The starting design was a nanobody directed at Suppressor of fused protein (SUFU) from Butyrivibrio. All structures and effects on binding described here were computed, not measured in a laboratory.

Target sequence: MRNIIVNNGNIDLSFFENFDGVEDKLSFKLIGIKDNLEYLEDIPYRKFEDLAMVPICMVRNAEIGEGHITIKDSHLDLWGITCDRLWENLIENAAKISRIKMVSMSDFLGEEYINDSEVLQNIIIVSNKEQNYGAGAILYPGVLEKISDKYGKNLYVLPASVHEVLVLPERGDENEAEMLESIVRQVNAGVLSREEFLSDKIYYYEKSAGNLAVCE

Starting nanobody: QVQLQESGGGLVQPGGSLRLSCAASGFTFSRYAMSWVRQAPGEGREWVSSIGASGALKWYADSVKGRFTIARDNVKNTLYLLMDSLKSDDTAVYYCAKRDYFSKRGEYDYWGQGTQVTVSS

Computed backbone of the complex, before any changes:
């Protein structure tokens, strides 16, 4: 419940008593597996490389805005469903209810501030409207494919935090991957809180295969 | 209640250095890009520098590039501006500003009260 501030009895959560009330609110958040092993012990998560896809139920209310309830193994017991049933349409539903947002350098700064000499000038920031656990959008069906098709290139994906990722069309420079990995490690070491850390790894989307994996 | 409180301004000689801080509260600091904006006497507000929510991306106005460094600490919810090689033209009130990545008008959601920087011999 890290992203929900819930007052005593002011929010009606009766919809959560059975799966029928939860199904159209299902989504997921991304966190790193390694540093969250204890937290993940009672969560029916799915693995993607070094990351966990943590199932959540989205909650929107006029007083609290937007938050979520993390789905635990005990909730599956309450609802009488399997993990497979939970995940059956979860990712599609997450994409449907998501408020995914992308911004390029030119959209953020204005076109007069684009500089050919800057290494990261073609970067796309991917998140959601609330800028809360928006990194998961890279696993929504078709998102990276659409970006890759637009630029006609493979993509690097940099895990800036659990809230945002940076997507860069591949340039083809000899040490490109190593340089990008170094930037990610510097950011993780100097700026982020523990709860915001996602990964020290970078990821590569190969356009021809339609595949996202840890960059090696 | 979003609150941004700047500090660290003061009087400095040309060529000197200052470090500005901005304490943030009332919102999840780590989710938002942050900016420094300044206003000299009799002028409009001028964008100085921005930093992305994670700190991975940093941007500077041409007038300060190479002399100013923006930084953030998401544990302490604090934004910084390290100003080196200060010039008289840098004299201004410096404001900390919160910006949503997805606002396209260049407008800032919230502003601090400002801190005065005066560069004078």
């Amino acid at each position: 419940m890290r992203n929900i501030i819930v007052n005593n009895g002011n929010i009606d959560l009766s919809f959560f008593e059975n799966f029928d009330g939860v199904e159209d609110k299902l989504s997921f958040k991304l966190i790193g597996i390694k540093d969250n092993l204890e937290y993940l012990e009672d969560i029916p998560y799915r693995k993607f490389e070094d990351l966990a896809m943590v199932p959540i139920c989205m909650v929107r209310n006029a007083e609290i805005g937007e938050g979520h309830i993390t789905i635990k193994d005990s909730h599956l017991d309450l609802w009488g469903i399997t993990c497979d049933r939970l995940w059956e349409n979860l990712i599609e539903n997450a994409a449907k209810i998501s408020r995914i947002k992308m911004v390029s350098m030119s959209d953020f700064l204005g076109e007069e501030y684009i500089n050919d000499s800057e290494v990261l000038q073609n970067i796309i920031i991917v998140s959601n409207k609330e800028q809360n656990y928006g990194a998961g959008a890279i696993l929504y069906p078709g998102v990276l494919e659409k970006i890759s098709d637009k630029y006609g290139k493979n993509l690097y994906v940099l895990p800036a935090s659990v809230h945002e990722v940076l997507v860069l069309p591949e340039r083809g420079d000899e040490n490109e991957a190593e340089m990008l990995e170094s930037i990610v490690r510097q950011v993780n070491a100097g700026v982020l809180s523990r709860e915001e850390f996602l990964s020290d790894k970078i990821y590569y989307y190969e356009k021809s295969a339609g595949n996202l994996a840890v960059c090696e | 209640q979003v609150q941004l409180q700047e500090s660290g301004g003061g009087l400095v000689q040309p060529g000197g250095s200052l470090r500005l801080s901005c304490a943030a509260s009332g919102f999840t600091f780590s989710r938002y890009a942050m900016s420094w904006v300044r206003q000299a006497p009799g002028e409009g507000r001028e964008w100085v520098s921005s930093i992305g929510a994670s700190g991975a991306l940093k941007w500077y106005a041409d007038s300060v590039k190479g002399r100013f460094t923006i930084a953030r600490d998401n544990v302490k919810n604090t934004l910084y501006l390290l100003m080196d090689s200060l010039k008289s033209d840098d004299t201004a009130v410096y404001y900390c500003a919160k910006r949503d990545y997805f606002s396209k008008r260049g407008e800032y959601d919230y502003w601090g009260q400002g801190t005065q920087v005066t560069v004078s011999s």

Numbering is sequential along each chain, with no antibody scheme. The binder's CDR1 met a polar patch of target Gln131, Asn132, His163 and Glu196. CDR2 lay across a hydrophobic surface including target Met105, Phe108, Ile125 and Leu166. CDR3 also covered target Phe108 and reached a strand at Lys101 to Val103, while the framework touched target Tyr113, Val191 and Ser193.

## Mutant 1: S54Y, L57A, F102L

Binder Ser54 hydrogen-bonded to target Glu164, Leu57 touched target Ile123, Ile125 and Leu166, and Phe102 covered target Lys101 to Val103. These replacements were expected to weaken the complex greatly. No reliable pose emerged; tyrosine may have crowded its site while alanine gave up hydrophobic contact.

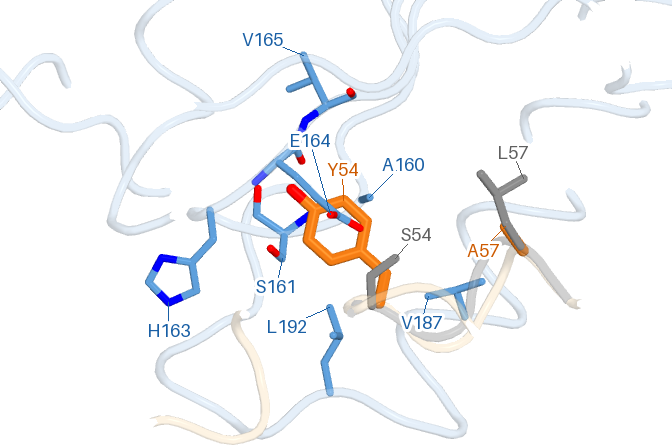
S54Y and L57A laid onto the earlier pose near target Ala160 and Glu164, with old side chains gray, new ones orange and target residues blue. These views use one predicted model apiece and draw its polar contacts as dashes; the text follows the consensus of the predictions, so the two can differ.

## Mutant 2: A56L, F102M

Binder Ala56 grazed target Leu166 and Val187, and Phe102 touched target Lys101 to Val103 and Gln131. As a result of the replacements, predicted affinity was lost. Leu56 reached further, to target Ile183 and Val184, but Met102 covered less and binder Ser54 lost its hydrogen bonds to target Glu164, which may have outweighed the gain.

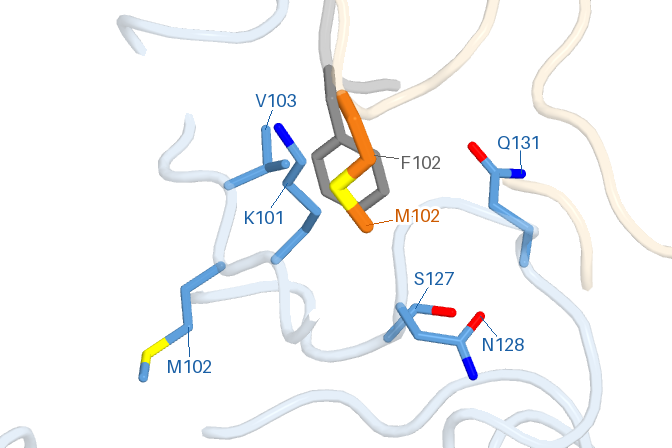
F102M beside target Lys101, Val103 and Gln131.

## Mutant 3: A53Y, A56W

Binder Ala53 only brushed target Glu164, as Ala56 did target Leu166 and Val187. The variant showed poorer predicted binding. It could not be placed with confidence, so contacts could not reveal which larger side chain was responsible.

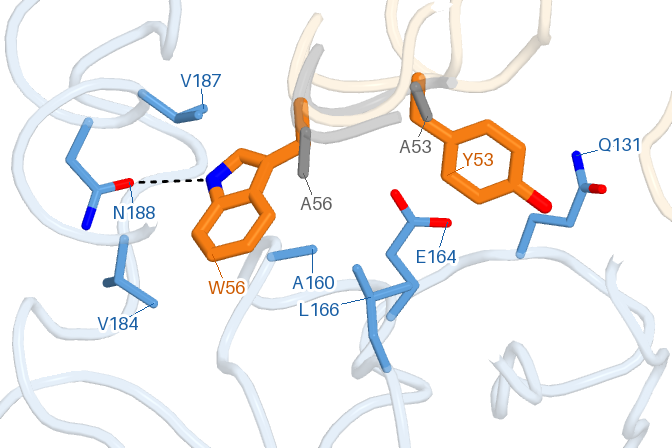
A53Y and A56W near target Glu164, Leu166 and Val187.

## Mutant 4: S30D, S50Y

Binder Ser30 hydrogen-bonded to target Glu196, and Ser50 lightly touched target Phe108. With this pair, the binder ended up binding worse in the prediction. Tyr50 met target Met105, Phe108 and Leu109, but the pose shifted and Asp30 held no steady contact, perhaps repelled by the like charge of target Glu196.

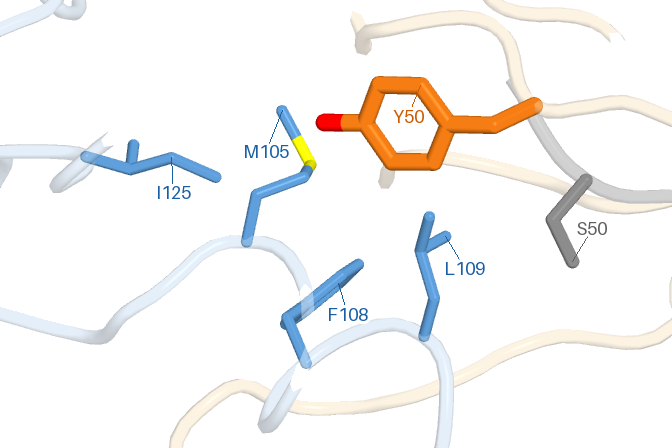
S50Y beside target Met105, Phe108 and Leu109.

## Mutant 5: A56S, R99Y

Binder Ala56 sat at the edge of target Leu166 and Val187, while Arg99 lay against target Phe108 and hydrogen-bonded to its backbone. The replacements were expected to weaken the complex severely. The pose was uncertain; losing the arginine's backbone bond was one plausible cause.

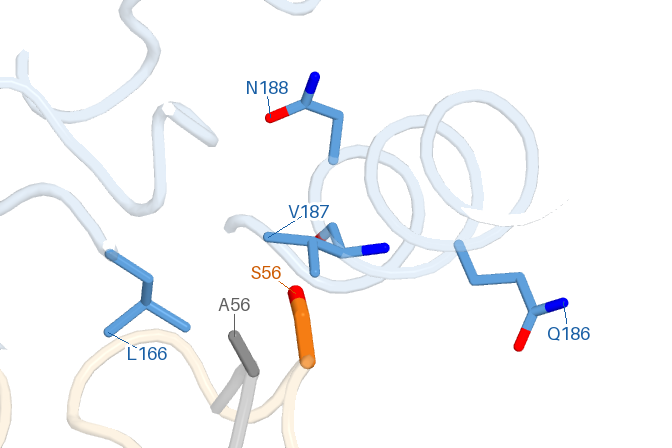
A56S near target Leu166 and Val187.

## Mutant 6: G52L, A56W

Binder Gly52 had no steady target contact, and Ala56 scarcely reached target Leu166 and Val187. As a result of the replacements, predicted affinity was gained, and this became the best design so far. Leu52 touched target Leu166, and Trp56 settled among target Leu158, Leu166, Ile183, Val184 and Val187. Filling this hydrophobic pocket between strands and helix probably helped, although Trp56 had not been enough alongside A53Y.

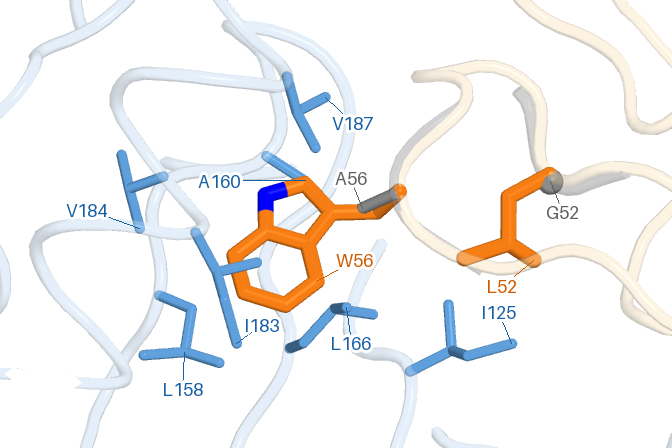
G52L and A56W among target Leu158, Leu166, Ile183 and Val187.

## Mutant 7: S30K, R31T

Binder Ser30 hydrogen-bonded to target Glu196, and Arg31 to target Gln131 and Asn132. The variant showed far poorer predicted binding than mutant 6. No dependable pose was found, possibly because CDR1's polar network was disrupted.

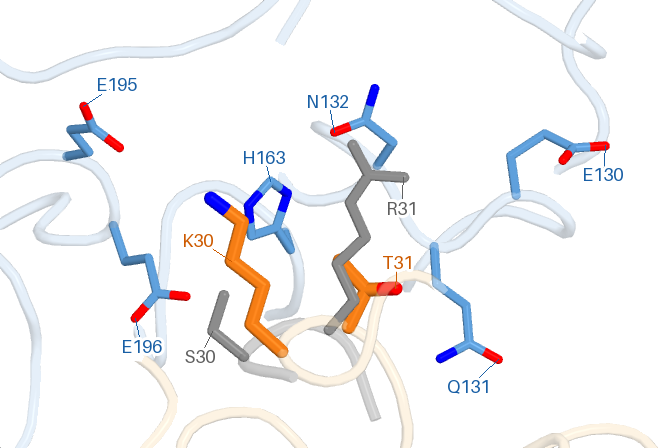
S30K and R31T near target Gln131, Asn132 and Glu196.

## Mutant 8: S54A, L57F

Binder Ser54 touched target Ala160 and hydrogen-bonded to Glu164, while Leu57 rested on target Leu120 and Leu166. With these replacements, the binder ended up binding better in the model, and both were carried forward. Ala54 kept the contact with target Ala160, and Phe57 added target Met105 and Ile123. Broader hydrophobic packing apparently made up for the lost hydrogen bonds.

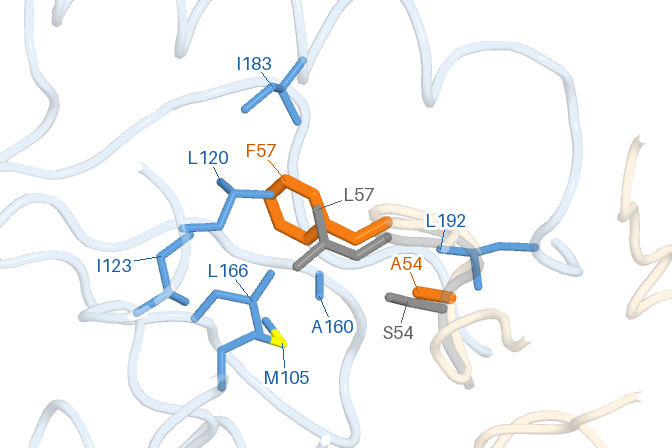
S54A and L57F near target Met105, Leu120, Ile123 and Ala160.

## Mutant 9: A33V, F102S

Binder Ala33 touched target Phe108, and Phe102 spanned target Lys101 to Val103, Ser127 and Gln131. The pair was expected to weaken the complex relative to mutant 8. Val33 still met target Phe108, whereas Ser102 only grazed target Lys101. Either valine's extra bulk or the loss of the ring in this setting could have been responsible.

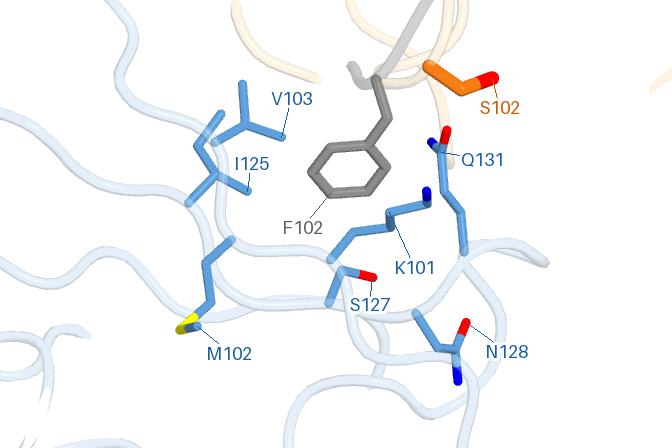
F102S beside target Lys101, Val103 and Ser127.

## Mutant 10: A33N, D100L, R105N

Binder Ala33 rested on target Phe108, Asp100 brushed target Phe108 and Gln131, and Arg105 hydrogen-bonded to the backbone of target Asp107. As a result of the replacements, much predicted affinity was lost. The pose was unreliable; a polar asparagine against target Phe108 or the missing arginine may have contributed.

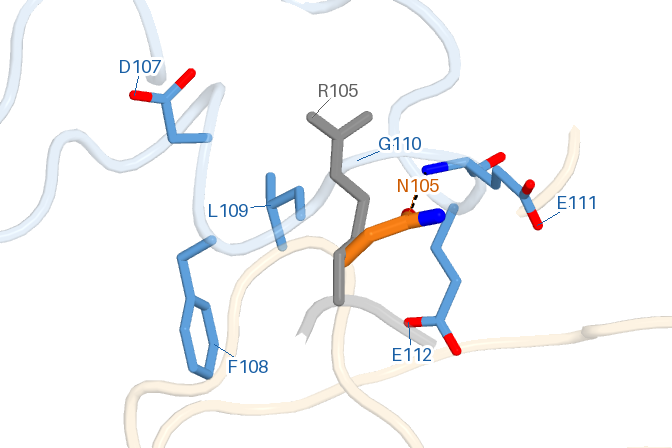
R105N near target Asp107, Gly110 and Glu112.

## Mutant 11: F29I, Y101L, F102S

Binder Phe29 made no steady target contact. Tyr101 touched target Phe108, Ile125 and Gln131 and hydrogen-bonded to Glu164, and Phe102 covered the target strand around Val103. The variant showed better predicted binding than mutant 8 and became the best design so far.

Leu101 lost the bond to target Glu164 but added Val103 and kept its backbone bond to target Gln131. Ile29 and Ser102 made little or no contact, while binder Arg31 gained hydrogen bonds to the backbones of target Glu130 and Gln131. Smaller side chains may have let the loops seat better. F102S had also been in mutant 9, so it deserved no credit alone.

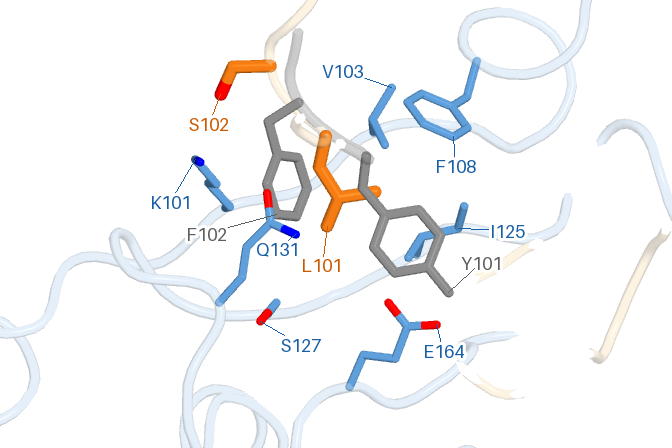
Y101L and F102S near target Val103, Phe108, Ile125 and Gln131.

## Mutant 12: Y32K, F57I

Binder Tyr32 leaned on target Gln131, and Phe57 on target Leu120. With this pair, the binder ended up with far worse predicted binding than mutant 11. Lys32 hardly reached target Glu130 and Gln131, Ile57 moved to target Met105 and Leu166, and binder Trp59 left target Phe108. The two rings had probably supported the surrounding packing.

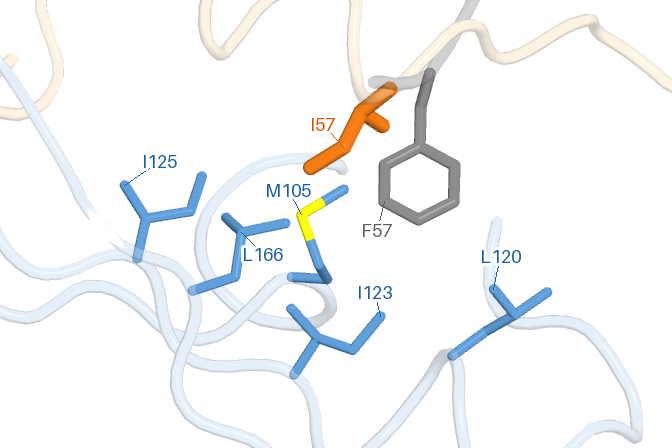
F57I among target Met105, Leu120 and Leu166.

## Mutant 13: R31N, Y32F, A33V

Binder Arg31 hydrogen-bonded to the backbones of target Glu130 and Gln131, Tyr32 touched target Gln131, and Ala33 met target Phe108. The replacements were expected to weaken the complex sharply. No trustworthy pose resulted; asparagine may have been too short to reproduce the arginine's bonds.

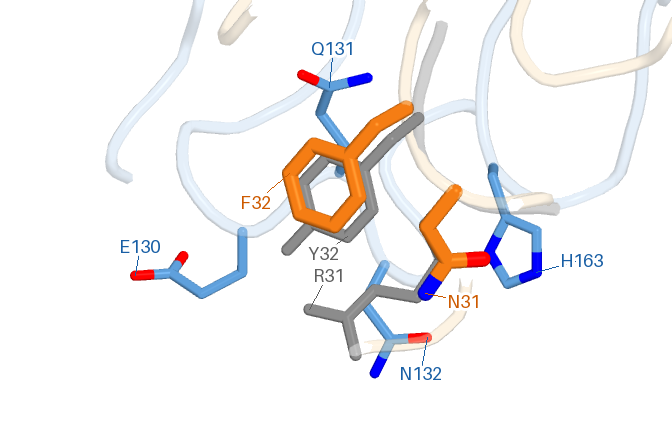
R31N and Y32F beside target Glu130, Gln131 and Asn132.

## Mutant 14: S30Y, R99K, L101A

Binder Ser30 hydrogen-bonded to target Glu196 and Arg99 to the backbone of target Phe108, while Leu101 nestled against target Val103, Phe108 and Ile125. As a result of the replacements, predicted affinity fell steeply. The binder could not be placed reliably, perhaps because polar and hydrophobic anchors were disturbed together.

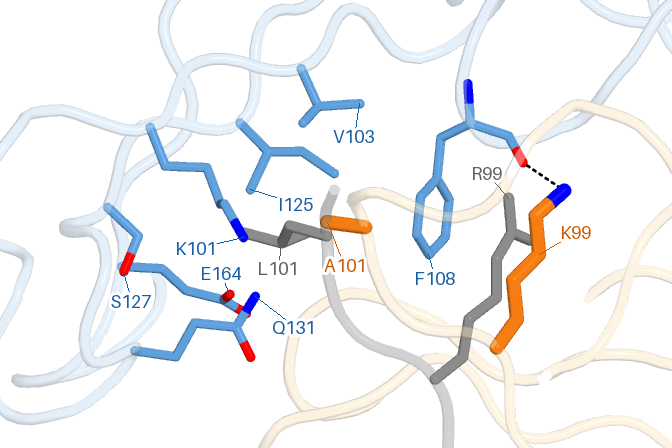
R99K and L101A near target Val103, Phe108 and Ile125.

## Mutant 15: W59Y, L101F

Binder Trp59 lay on target Phe108, Leu109 and Tyr113, and Leu101 on target Val103, Phe108 and Ile125. The variant showed much poorer predicted binding. Phe101 added target Lys101 and Ser127, but Tyr59 touched only target Leu109 and Leu120, and CDR1 lost some packing. The extra CDR3 contacts seemingly could not offset these losses.

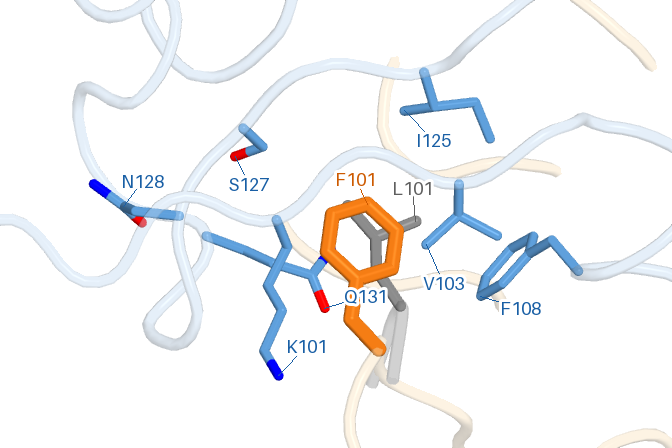
L101F among target Lys101, Val103, Phe108 and Ser127.

## Mutant 16: R31K, F57T

Binder Arg31 engaged the target loop from Glu130 to Asn132, and Phe57 touched target Leu120. With these replacements, the binder ended up binding far worse in the prediction. The pose was unresolved. Lysine kept the charge but lacked arginine's forked hydrogen-bonding group, and threonine offered less hydrophobic surface; either could have mattered.

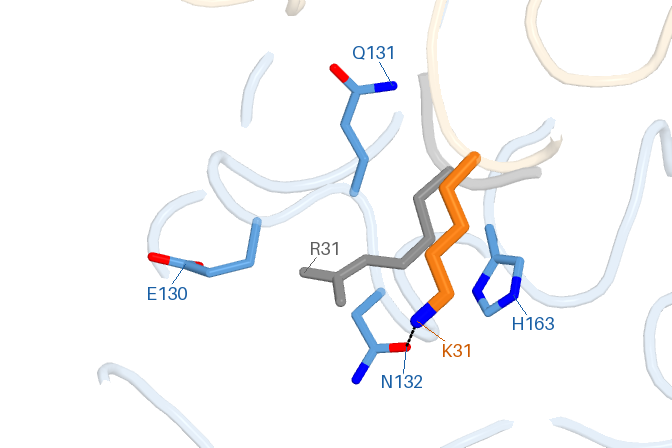
R31K beside target Glu130, Gln131 and His163.

## Mutant 17: W56F, L101R

Binder Trp56 filled the pocket around target Leu166 and Val184, and Leu101 faced target Val103, Phe108 and Ile125. The pair was expected to weaken the complex greatly. No convincing pose appeared. Phenylalanine may have underfilled the pocket, and burying arginine's charge among nonpolar residues was probably costly.

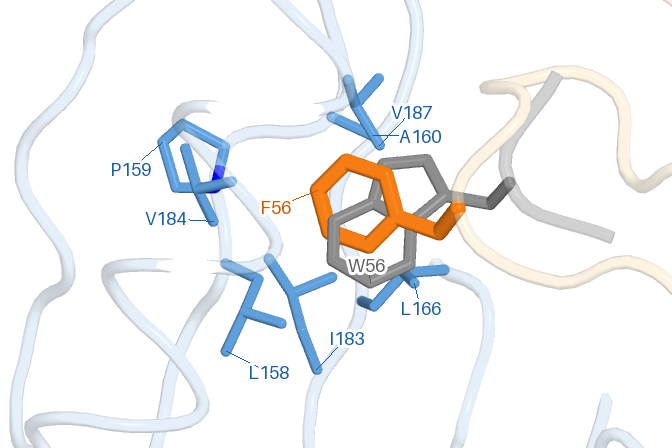
W56F among target Leu158, Leu166, Val184 and Val187.

## Mutant 18: R31S, A54H, R99W

Binder Arg31 and Arg99 hydrogen-bonded to the target backbone, and Ala54 sat against target Ala160. As a result of the replacements, a great deal of predicted affinity was lost. The pose remained in doubt, but removing both arginines and crowding position 54 were plausible causes.

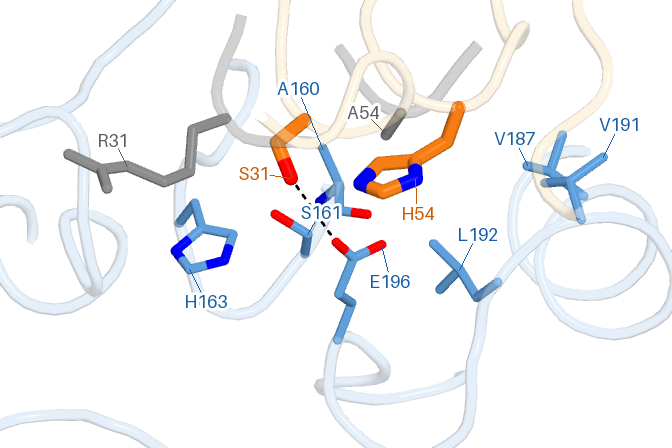
R31S and A54H near target Ala160, His163 and Glu196.

## The resulting design

Mutant 11 was the best overall, with far better predicted binding than the start and a confidently modelled interface. It carried F29I, G52L, S54A, A56W, L57F, Y101L and F102S.

Final nanobody: QVQLQESGGGLVQPGGSLRLSCAASGFTISRYAMSWVRQAPGEGREWVSSILAAGWFKWYADSVKGRFTIARDNVKNTLYLLMDSLKSDDTAVYYCAKRDLSSKRGEYDYWGQGTQVTVSS

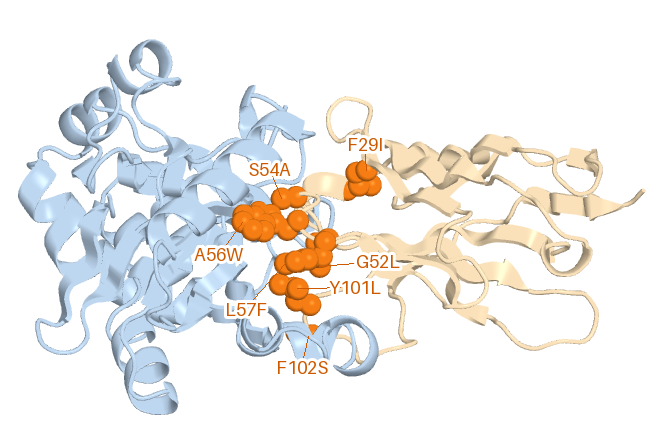
The final complex, with the target pale blue, the binder pale orange and side chains that differ from the start as orange spheres.

## What this target wants from a binder

Every mutant combined replacements, so preferences at single positions are inferences. The predictions favored a hydrophobic CDR2: Trp56 in the pocket lined by target Leu158, Leu166, Ile183, Val184 and Val187, supported by Leu52, a small Ala54 and an aromatic Phe57. Binder Ala33, Trp59 and Leu101 surrounded target Phe108, and a ring at binder position 102 was dispensable in the company of Ile29 and Leu101.

Around this core, the predictions favored keeping specific polar contacts: binder Ser30 with target Glu196, Arg31 with the backbones of target Glu130 and Gln131, and Arg99 with the backbone of target Phe108. They disfavored every mutant that replaced one of these three, even with lysine for arginine. They also went against combinations that enlarged binder positions 33 or 54, shrank the rings at 56, 57 or 59, or put a charge at 32 or 101.